# Varying a nanobody against a ubiquitin-like domain

A lysine stands out on one strand of this binding site, offering a partner a charged tip, a long hydrocarbon stem and backbone hydrogen bonds. It belongs to the target, a ubiquitin-like domain-containing protein from Apatococcus. Every structure and binding outcome described here comes from computer prediction, not measurement.

Target sequence: MSDNEAKPETQNGEEMSEHVLASVATQDGKKLTFKVKWQAPLQKVFNAFCQRMSLNQDEVVFLHNSERLRKEQTLGEIDYDPEEVIECMQSQVGGA

Starting nanobody: QVQLVESGGGSVQAGGSLRLSCAASGYPISNAFMAWFRQAPGKGDERVAVINGNSGRTNYADSVKGRFTISQDNAKNTVYLQMNSLKPEDTALYYCASIGFEDEFPTDWNWGQGTQVTVSS

Structure prediction before any mutation:
């Protein structure tokens, strides 16, 4: 399992261009699946999710394993497991 | 237009084995994620196995790890689920599903019709 994850040995860099499935869900259980590359900035996922769900990105946070994600991170950097779900939650910063 | 046709379901005693097949048409499985889902009576869908058709990377639900193996045959454009050490709780309708790498937006799986697996004690 882990041996096939993000192995940067190849000269042509094709592992980092490999697609991965990322799942993002709201607290009410609405889930979208995104086909992205390991090296793509999470900003692309966040933008697409918020646009599709009609959410203001400044009003939500995204969590992986209970830790906040930053838009400049990648799925490779967070060692994302395709069986995991990224949680989109209402931010406490702006309104509470 | 992607079409997925499952086969290989049936009845087997606990401890037995079955191999499911999913024949794909419309585009090469080497350019898609292929997955097996199951729906048991009174339960929601569970994604049991996924293969990245390009890299061959696989992922499994904890409930089936060590017992089920997903694989592909690119020449036949077919994905398999080898199910070993079957238990009564594996009884379910099993679906093949795909997401093509060229699919920019949708986020939905393309589904097959399903094949029934029944495991008796």
């Amino acid at each position: 399992m882990s041996d096939n994850e993000a192995k940067p040995e190849t000269q042509n860099g094709e592992e980092m261009s490999e697609h991965v499935l990322a799942s993002v869900a709201t607290q009410d259980g609405k889930k979208l699946t995104f086909k992205v590359k390991w090296q793509a900035p999470l900003q692309k996922v966040f933008n697409a999710f918020c646009q599709r769900m009609s959410l203001n990105q400044d009003e939500v946070v995204f969590l992986h394993n209970s830790e906040r994600l930053r838009k400049e991170q990648t799925l490779g950097e967070i060692d994302y497991d395709p069986e995991e779900v990224i949680e989109c939650m209402q931010s406490q910063v702006g309104g509470a | 237009q992607v079409q997925l046709v499952e086969s290989g379901g049936g009845s087997v005693q606990a401890g037995g084995s079955l191999r499911l097949s999913c024949a794909a048409s419309g585009y090469p499985i080497s350019n898609a994620f292929m997955a097996w889902f199951r729906q048991a009576p009174g339960k929601g869908d569970e994604r049991v196995a996924v293969i990245n058709g390009n890299s061959g990377r696989t992922n499994y639900a904890d409930s089936v790890k060590g017992r089920f193996t997903i694989s592909q045959d690119n020449a036949k454009n077919t994905v398999y689920l080898q199910m070993n050490s079957l238990k009564p709780e594996d009884t379910a309708l099993y679906y093949c599903a795909s997401i093509g790498f060229e699919d920019e937006f949708p986020t939905d799986w393309n589904w097959g019709q399903g094949t029934q697996v029944t495991v008796s004690s």

Numbering runs sequentially along each chain, without an antibody scheme. The lysine is the target's Lys35, and the nanobody's CDR3 loop lies against it. Each variant alters the nanobody and is compared with the incumbent, the best design so far.

## N59Q and I99Y

The changes N59Q and I99Y loosen the predicted hold on the target. Asn59 in CDR2 rests against the target's Pro82 and Glu83, and Ile99 in CDR3 against Lys35. Both replacements are larger and might crowd these neighbors, but the variant cannot be placed reliably enough to tell. The starting design remains the incumbent.

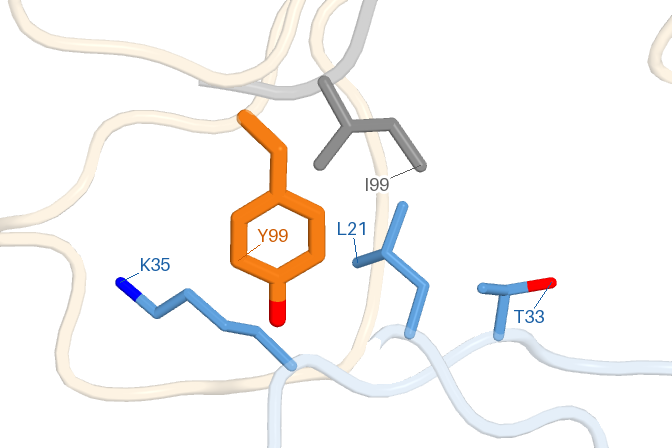
I99Y beside the target's Leu21, Thr33 and Lys35, with the old side chain in gray, the new one in orange and target residues in blue. Only one of the repeated predictions is pictured each time, with dashes for its possible hydrogen bonds; the description keeps to bonds found in a majority of the models.

## N52H and F105W

For predicted binding, N52H with F105W is detrimental. Asn52 in CDR2 hydrogen-bonds to the backbone of the target's His19, while Phe105 in CDR3 touches Ala48 on a target helix. Histidine changes the hydrogen-bonding geometry and tryptophan needs more room. Either could matter, and the new pose is uncertain. Neither is kept.

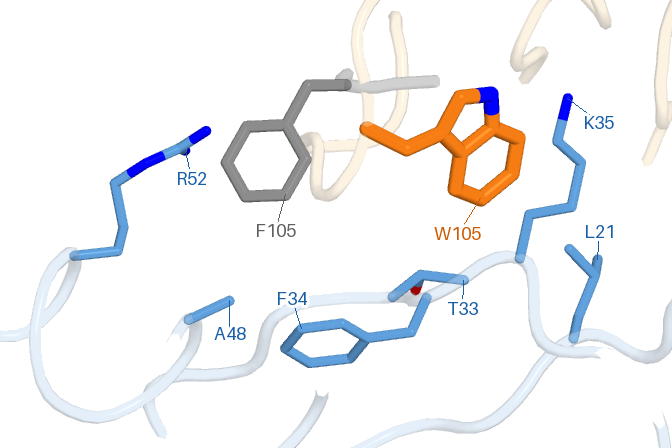
F105W near the target's Phe34, Lys35, Ala48 and Arg52.

## F101L and F105Y

With F101L and F105Y, predicted affinity goes up. In CDR3, Leu101 gives up the phenylalanine's contact with the target's His19 but retains its backbone hydrogen bond to Lys35. Tyr105 leans on the target's Phe34 and Val36 instead of Ala48, and the nanobody's Phe33 now reaches Lys35. The ring may be better seated on this nonpolar surface, though the two changes cannot be credited separately. Both enter the incumbent.

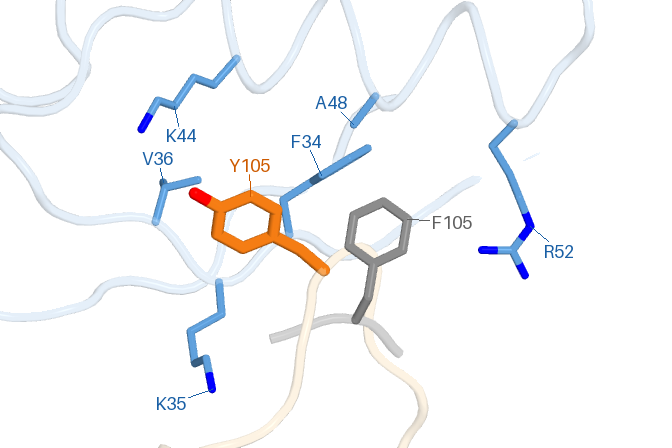
F105Y among the target's Phe34, Val36, Lys44 and Ala48.

## V50T and G100D

V50T with G100D seems to hurt predicted binding severely. Val50 in CDR2 only grazes the target's Leu21 and Glu83, while Gly100 in CDR3 bonds to Lys35 through its backbone. Threonine adds polarity, and aspartate may restrict a loop shape that glycine permits. No dependable pose emerges to test either idea, and both are dropped.

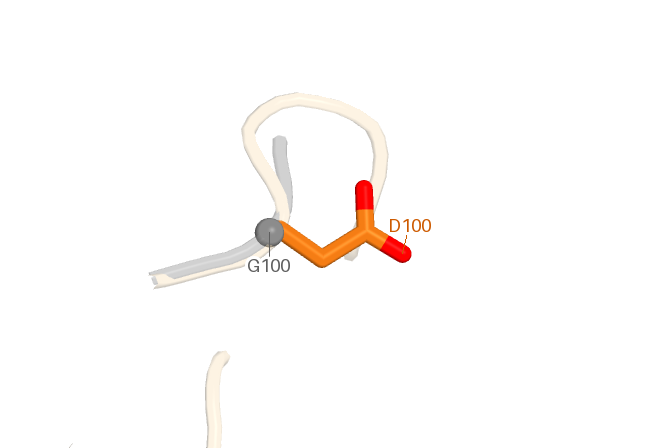
G100D overlaid on the earlier design's pose, with no target residue near enough to draw.

## F33L and Y105Q

The modelled grip is much looser after F33L and Y105Q. Phe33 in CDR1 covers the target's His19, Val20, Leu21 and Lys35, and Tyr105 meets Phe34 and Val36. Losing both rings plausibly removes much of the packing, although the variant's own contacts are unresolved. The incumbent stays.

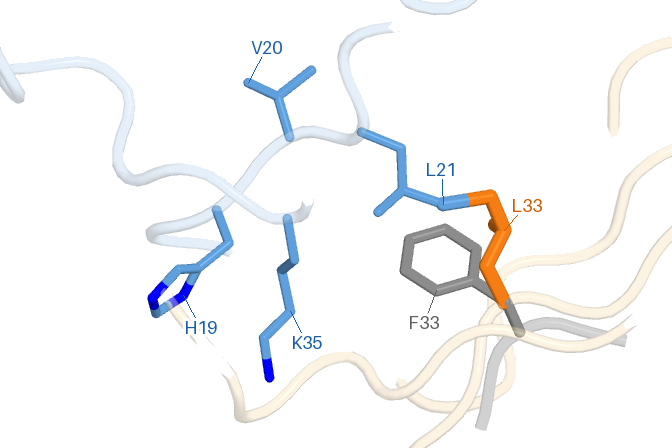
F33L facing the target's His19, Val20, Leu21 and Lys35.

## Y105D

On its own, Y105D is predicted to be detrimental. It replaces the ring lying against the target's Phe34 and Val36 with a short, charged side chain. The pose is uncertain, but a carboxylate is costly to strip of water and probably suits these nonpolar neighbors poorly. Tyr105 is retained.

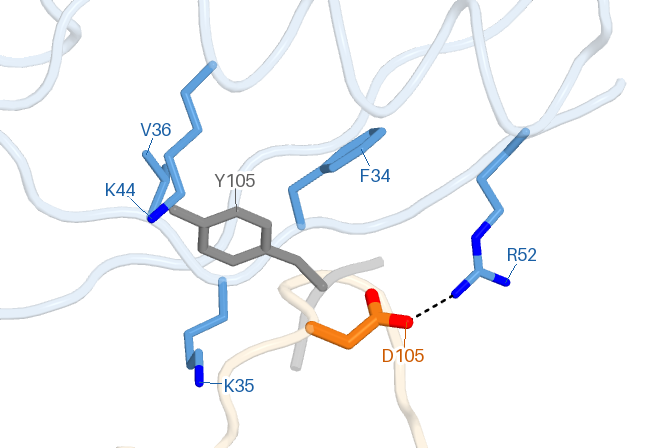
Y105D near the target's Phe34, Lys35 and Val36.

## G100D and P106N

Computed affinity falls with G100D and P106N. Pro106 in CDR3 touches the target's Phe34 and Arg52, and asparagine would make that spot more polar and flexible. Aspartate again displaces the glycine whose backbone bonds to Lys35. Without a trustworthy pose or a test of either change alone, the cause stays open. Both are discarded.

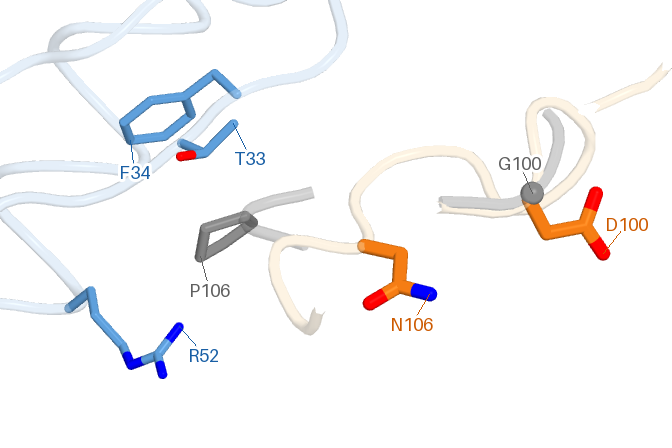
P106N and G100D overlaid on the earlier design's pose, with the target's Thr33, Phe34 and Arg52.

## Y105S and P106A

Y105S with P106A appears to harm binding in the prediction. Neither small residue keeps a steady contact, so their packing against the target's Phe34, Val36 and Arg52 disappears. The nanobody's Ile99 also leaves Leu21, and its Thr107 loses a backbone hydrogen bond with the target's Thr33. Trimming two adjacent residues seems to unsettle the wider loop, and the incumbent stands.

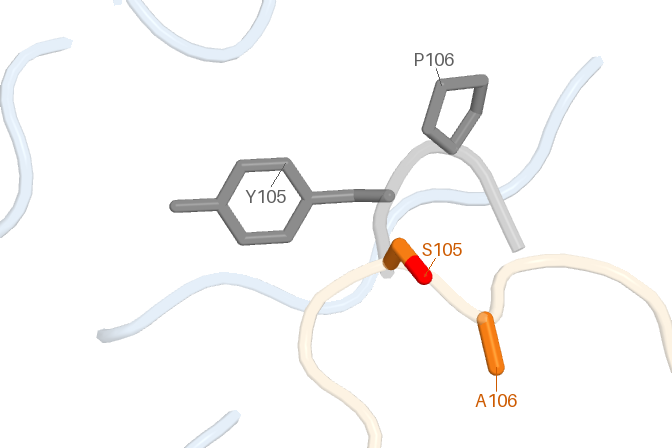
P106A and Y105S with the old binder overlaid on the new pose, and no target residue near enough to draw.

## W109I

W109I leaves the predicted hold far weaker. Trp109 in CDR3 lies against the target's Leu21. Isoleucine is also hydrophobic, so the tryptophan's breadth probably matters, either for covering Leu21 or for supporting the loop. The variant has no reliable placement, and Trp109 stays.

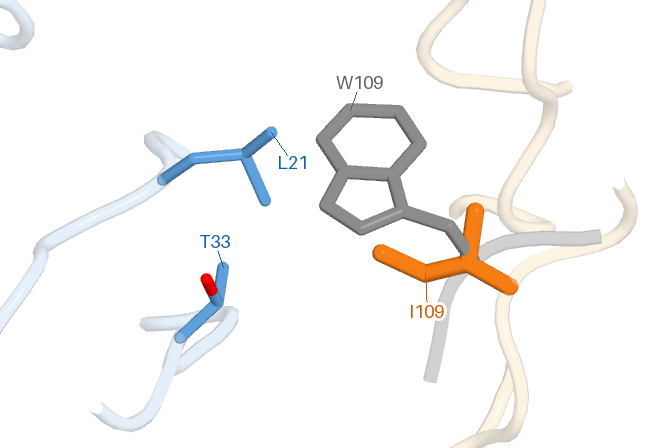
W109I overlaid on the earlier design's pose, beside the target's Leu21 and Thr33.

## F33W and Y105I

For modelled binding, F33W with Y105I is highly detrimental. Tryptophan may be too bulky for the patch that Phe33 fills over the target's His19, Val20, Leu21 and Lys35. Isoleucine puts a branched chain where a flat ring met Phe34 and Val36. The pose is too uncertain to separate these effects, and neither change survives.

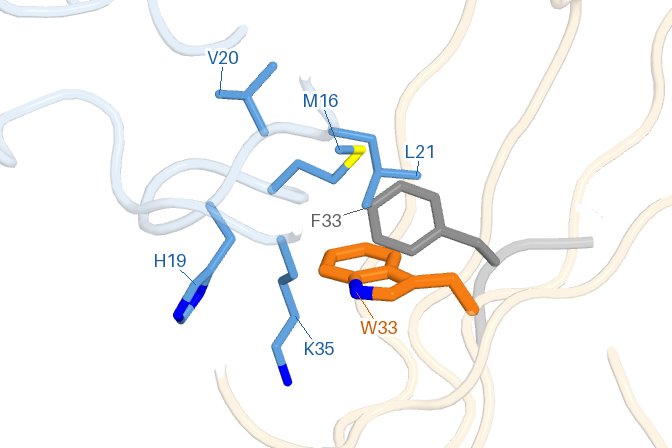
F33W against the target's His19, Val20, Leu21 and Lys35.

## Y105G and T107V

Predicted affinity rises with Y105G and T107V. Gly105 gives up the ring contacts with the target's Phe34 and Val36 and forms a backbone-to-backbone hydrogen bond with Lys35. Val107 preserves the threonine's backbone bond to the target's Thr33 and adds packing there. Elsewhere in CDR3, Leu101 loses its backbone bond to Lys35 as Glu102 gains one, and Glu104 now touches and hydrogen-bonds to the target's His19.

Glycine's flexibility may let the loop pair more closely with the target strand, while valine's branched shape suits an extended backbone. Neither is tested alone, and the pair joins the incumbent.

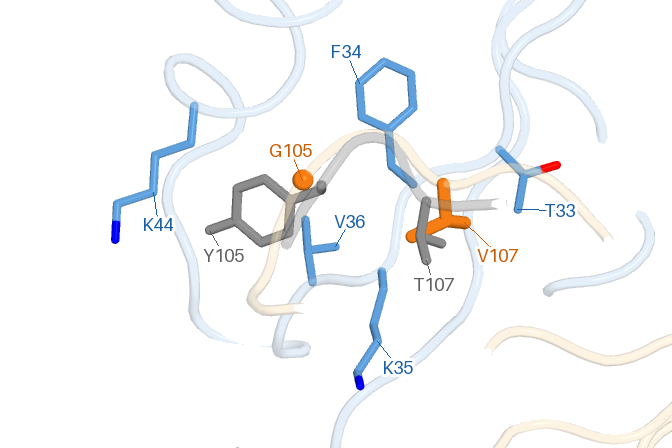
Y105G and T107V along the target's Thr33, Phe34, Lys35 and Val36.

## N52Y and N59A

N52Y with N59A looks very damaging to predicted binding. A large ring replaces the amide that bonds to the target's His19 backbone, and alanine offers less surface to Pro82 and Glu83. CDR2 may thus lose its footing at both positions, though the new contacts cannot be determined. Both asparagines remain.

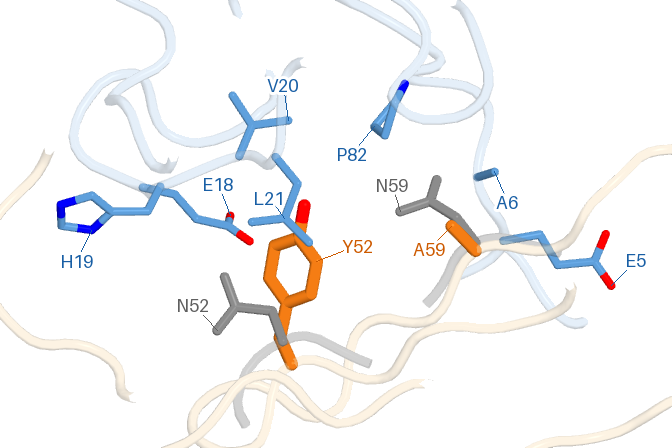
N52Y and N59A with the target's Glu18, His19 and Pro82.

## F33W and G105D

F33W and G105D greatly slacken the computed hold. Tryptophan again enlarges the ring over the target's His19, Val20, Leu21 and Lys35. Aspartate adds charge and reduces flexibility where Gly105 pairs with the Lys35 backbone. Either might disrupt the fit, but the pose is unresolved. The incumbent is unchanged.

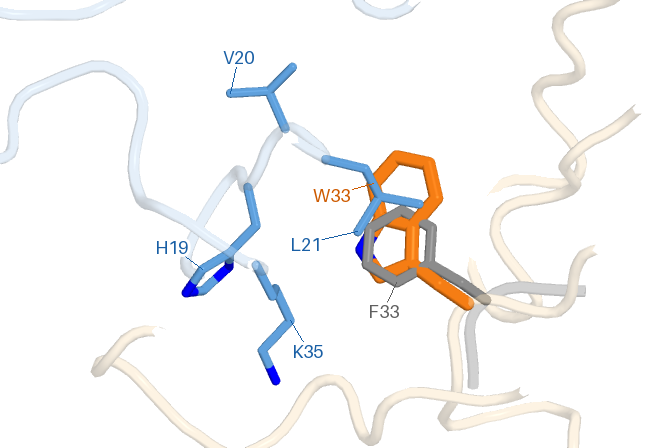
F33W next to the target's His19, Val20, Leu21 and Lys35.

## P106I

For binding to the target, P106I is expected to be beneficial. In the incumbent, Pro106 touches only the target's Phe34. Ile106 keeps that contact and extends to Leu32 on the strand and to Ala48 and Arg52 on the helix. Its hydrophobic side chain probably fills the space between them, as the smaller alanine and polar asparagine would be less able to do. This single change is carried forward.

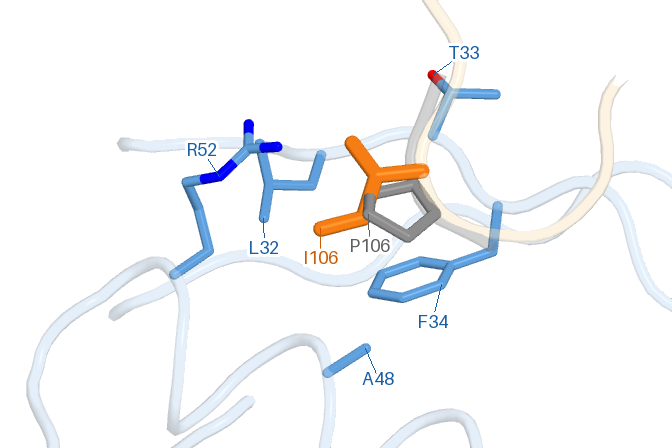
P106I amid the target's Leu32, Phe34, Ala48 and Arg52.

## N31S

Predicted affinity is essentially flat with N31S. At this CDR1 position, neither asparagine nor serine makes lasting contact with the target, which likely explains why the swap matters so little. The incumbent keeps Asn31.

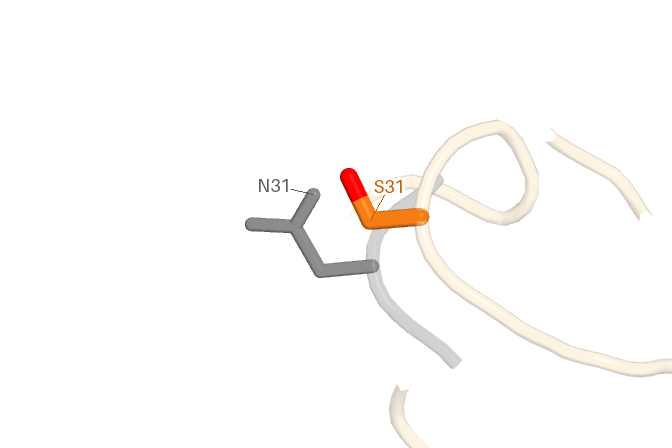
N31S, with no target residue near enough to draw.

## F33R

F33R seems to hurt modelled binding badly. Arginine replaces the ring covering the target's His19, Val20, Leu21 and Lys35, bringing positive charge to a largely nonpolar patch beside a lysine. No convincing pose results. Together with the leucine and tryptophan variants, which carried other changes, this suggests that both ring size and nonpolar character matter. Phe33 stays.

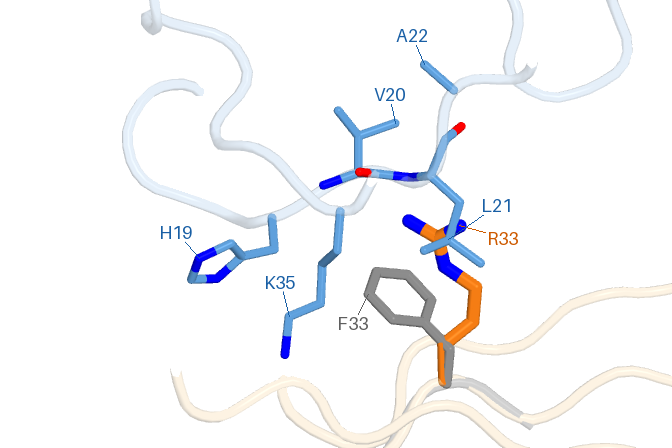
F33R overlaid on the earlier design's pose, near the target's His19, Val20, Leu21 and Lys35.

## The final design

The best design overall carries F101L, F105G (by way of tyrosine), P106I and T107V, all in CDR3. It is predicted to bind far better than the starting nanobody, with a confidently modelled interface.

Final sequence: QVQLVESGGGSVQAGGSLRLSCAASGYPISNAFMAWFRQAPGKGDERVAVINGNSGRTNYADSVKGRFTISQDNAKNTVYLQMNSLKPEDTALYYCASIGLEDEGIVDWNWGQGTQVTVSS

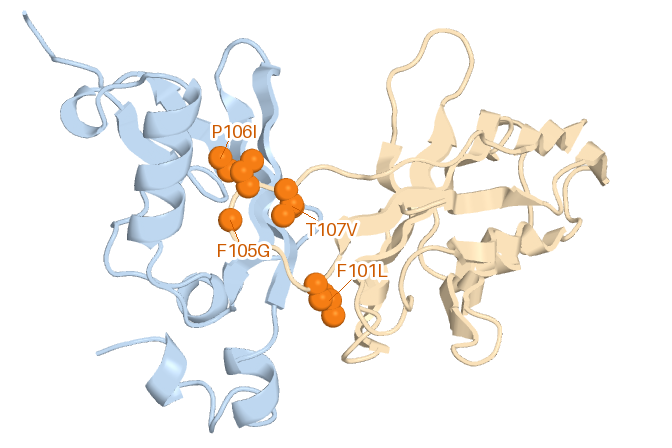
The whole final complex, with the target in pale blue, the binder in pale orange and side chains that differ from the start as orange spheres.

## What this target wants from a binder

The predictions favor a CDR3 that pairs with the target's strand. The nanobody's Gly100 and Gly105 bond through their backbones to Lys35, and Val107 does so to the target's Thr33. A branched hydrophobic residue at nanobody position 106 reaches the target's Leu32, Phe34, Ala48 and Arg52. They also favor keeping the nanobody's Phe33 and Trp109, which join Ile99 around the target's Leu21.

Polar side chains complete the modelled interface. The nanobody's Asn52, Ser55 and Arg57 engage the target's Glu18, while Asn52 and Glu104 bond to His19. Its framework Arg47 bonds to the target's Pro82 backbone and forms a salt bridge with Glu83, with Asn59 resting against both.

The clearest changes to avoid, each unfavorable alone in the predictions, are arginine at nanobody position 33, aspartate at 105 and isoleucine at 109. Aspartate at 100, bulky rings at 52 and 99, and leucine or tryptophan at 33 also look risky, although that evidence comes only from paired changes.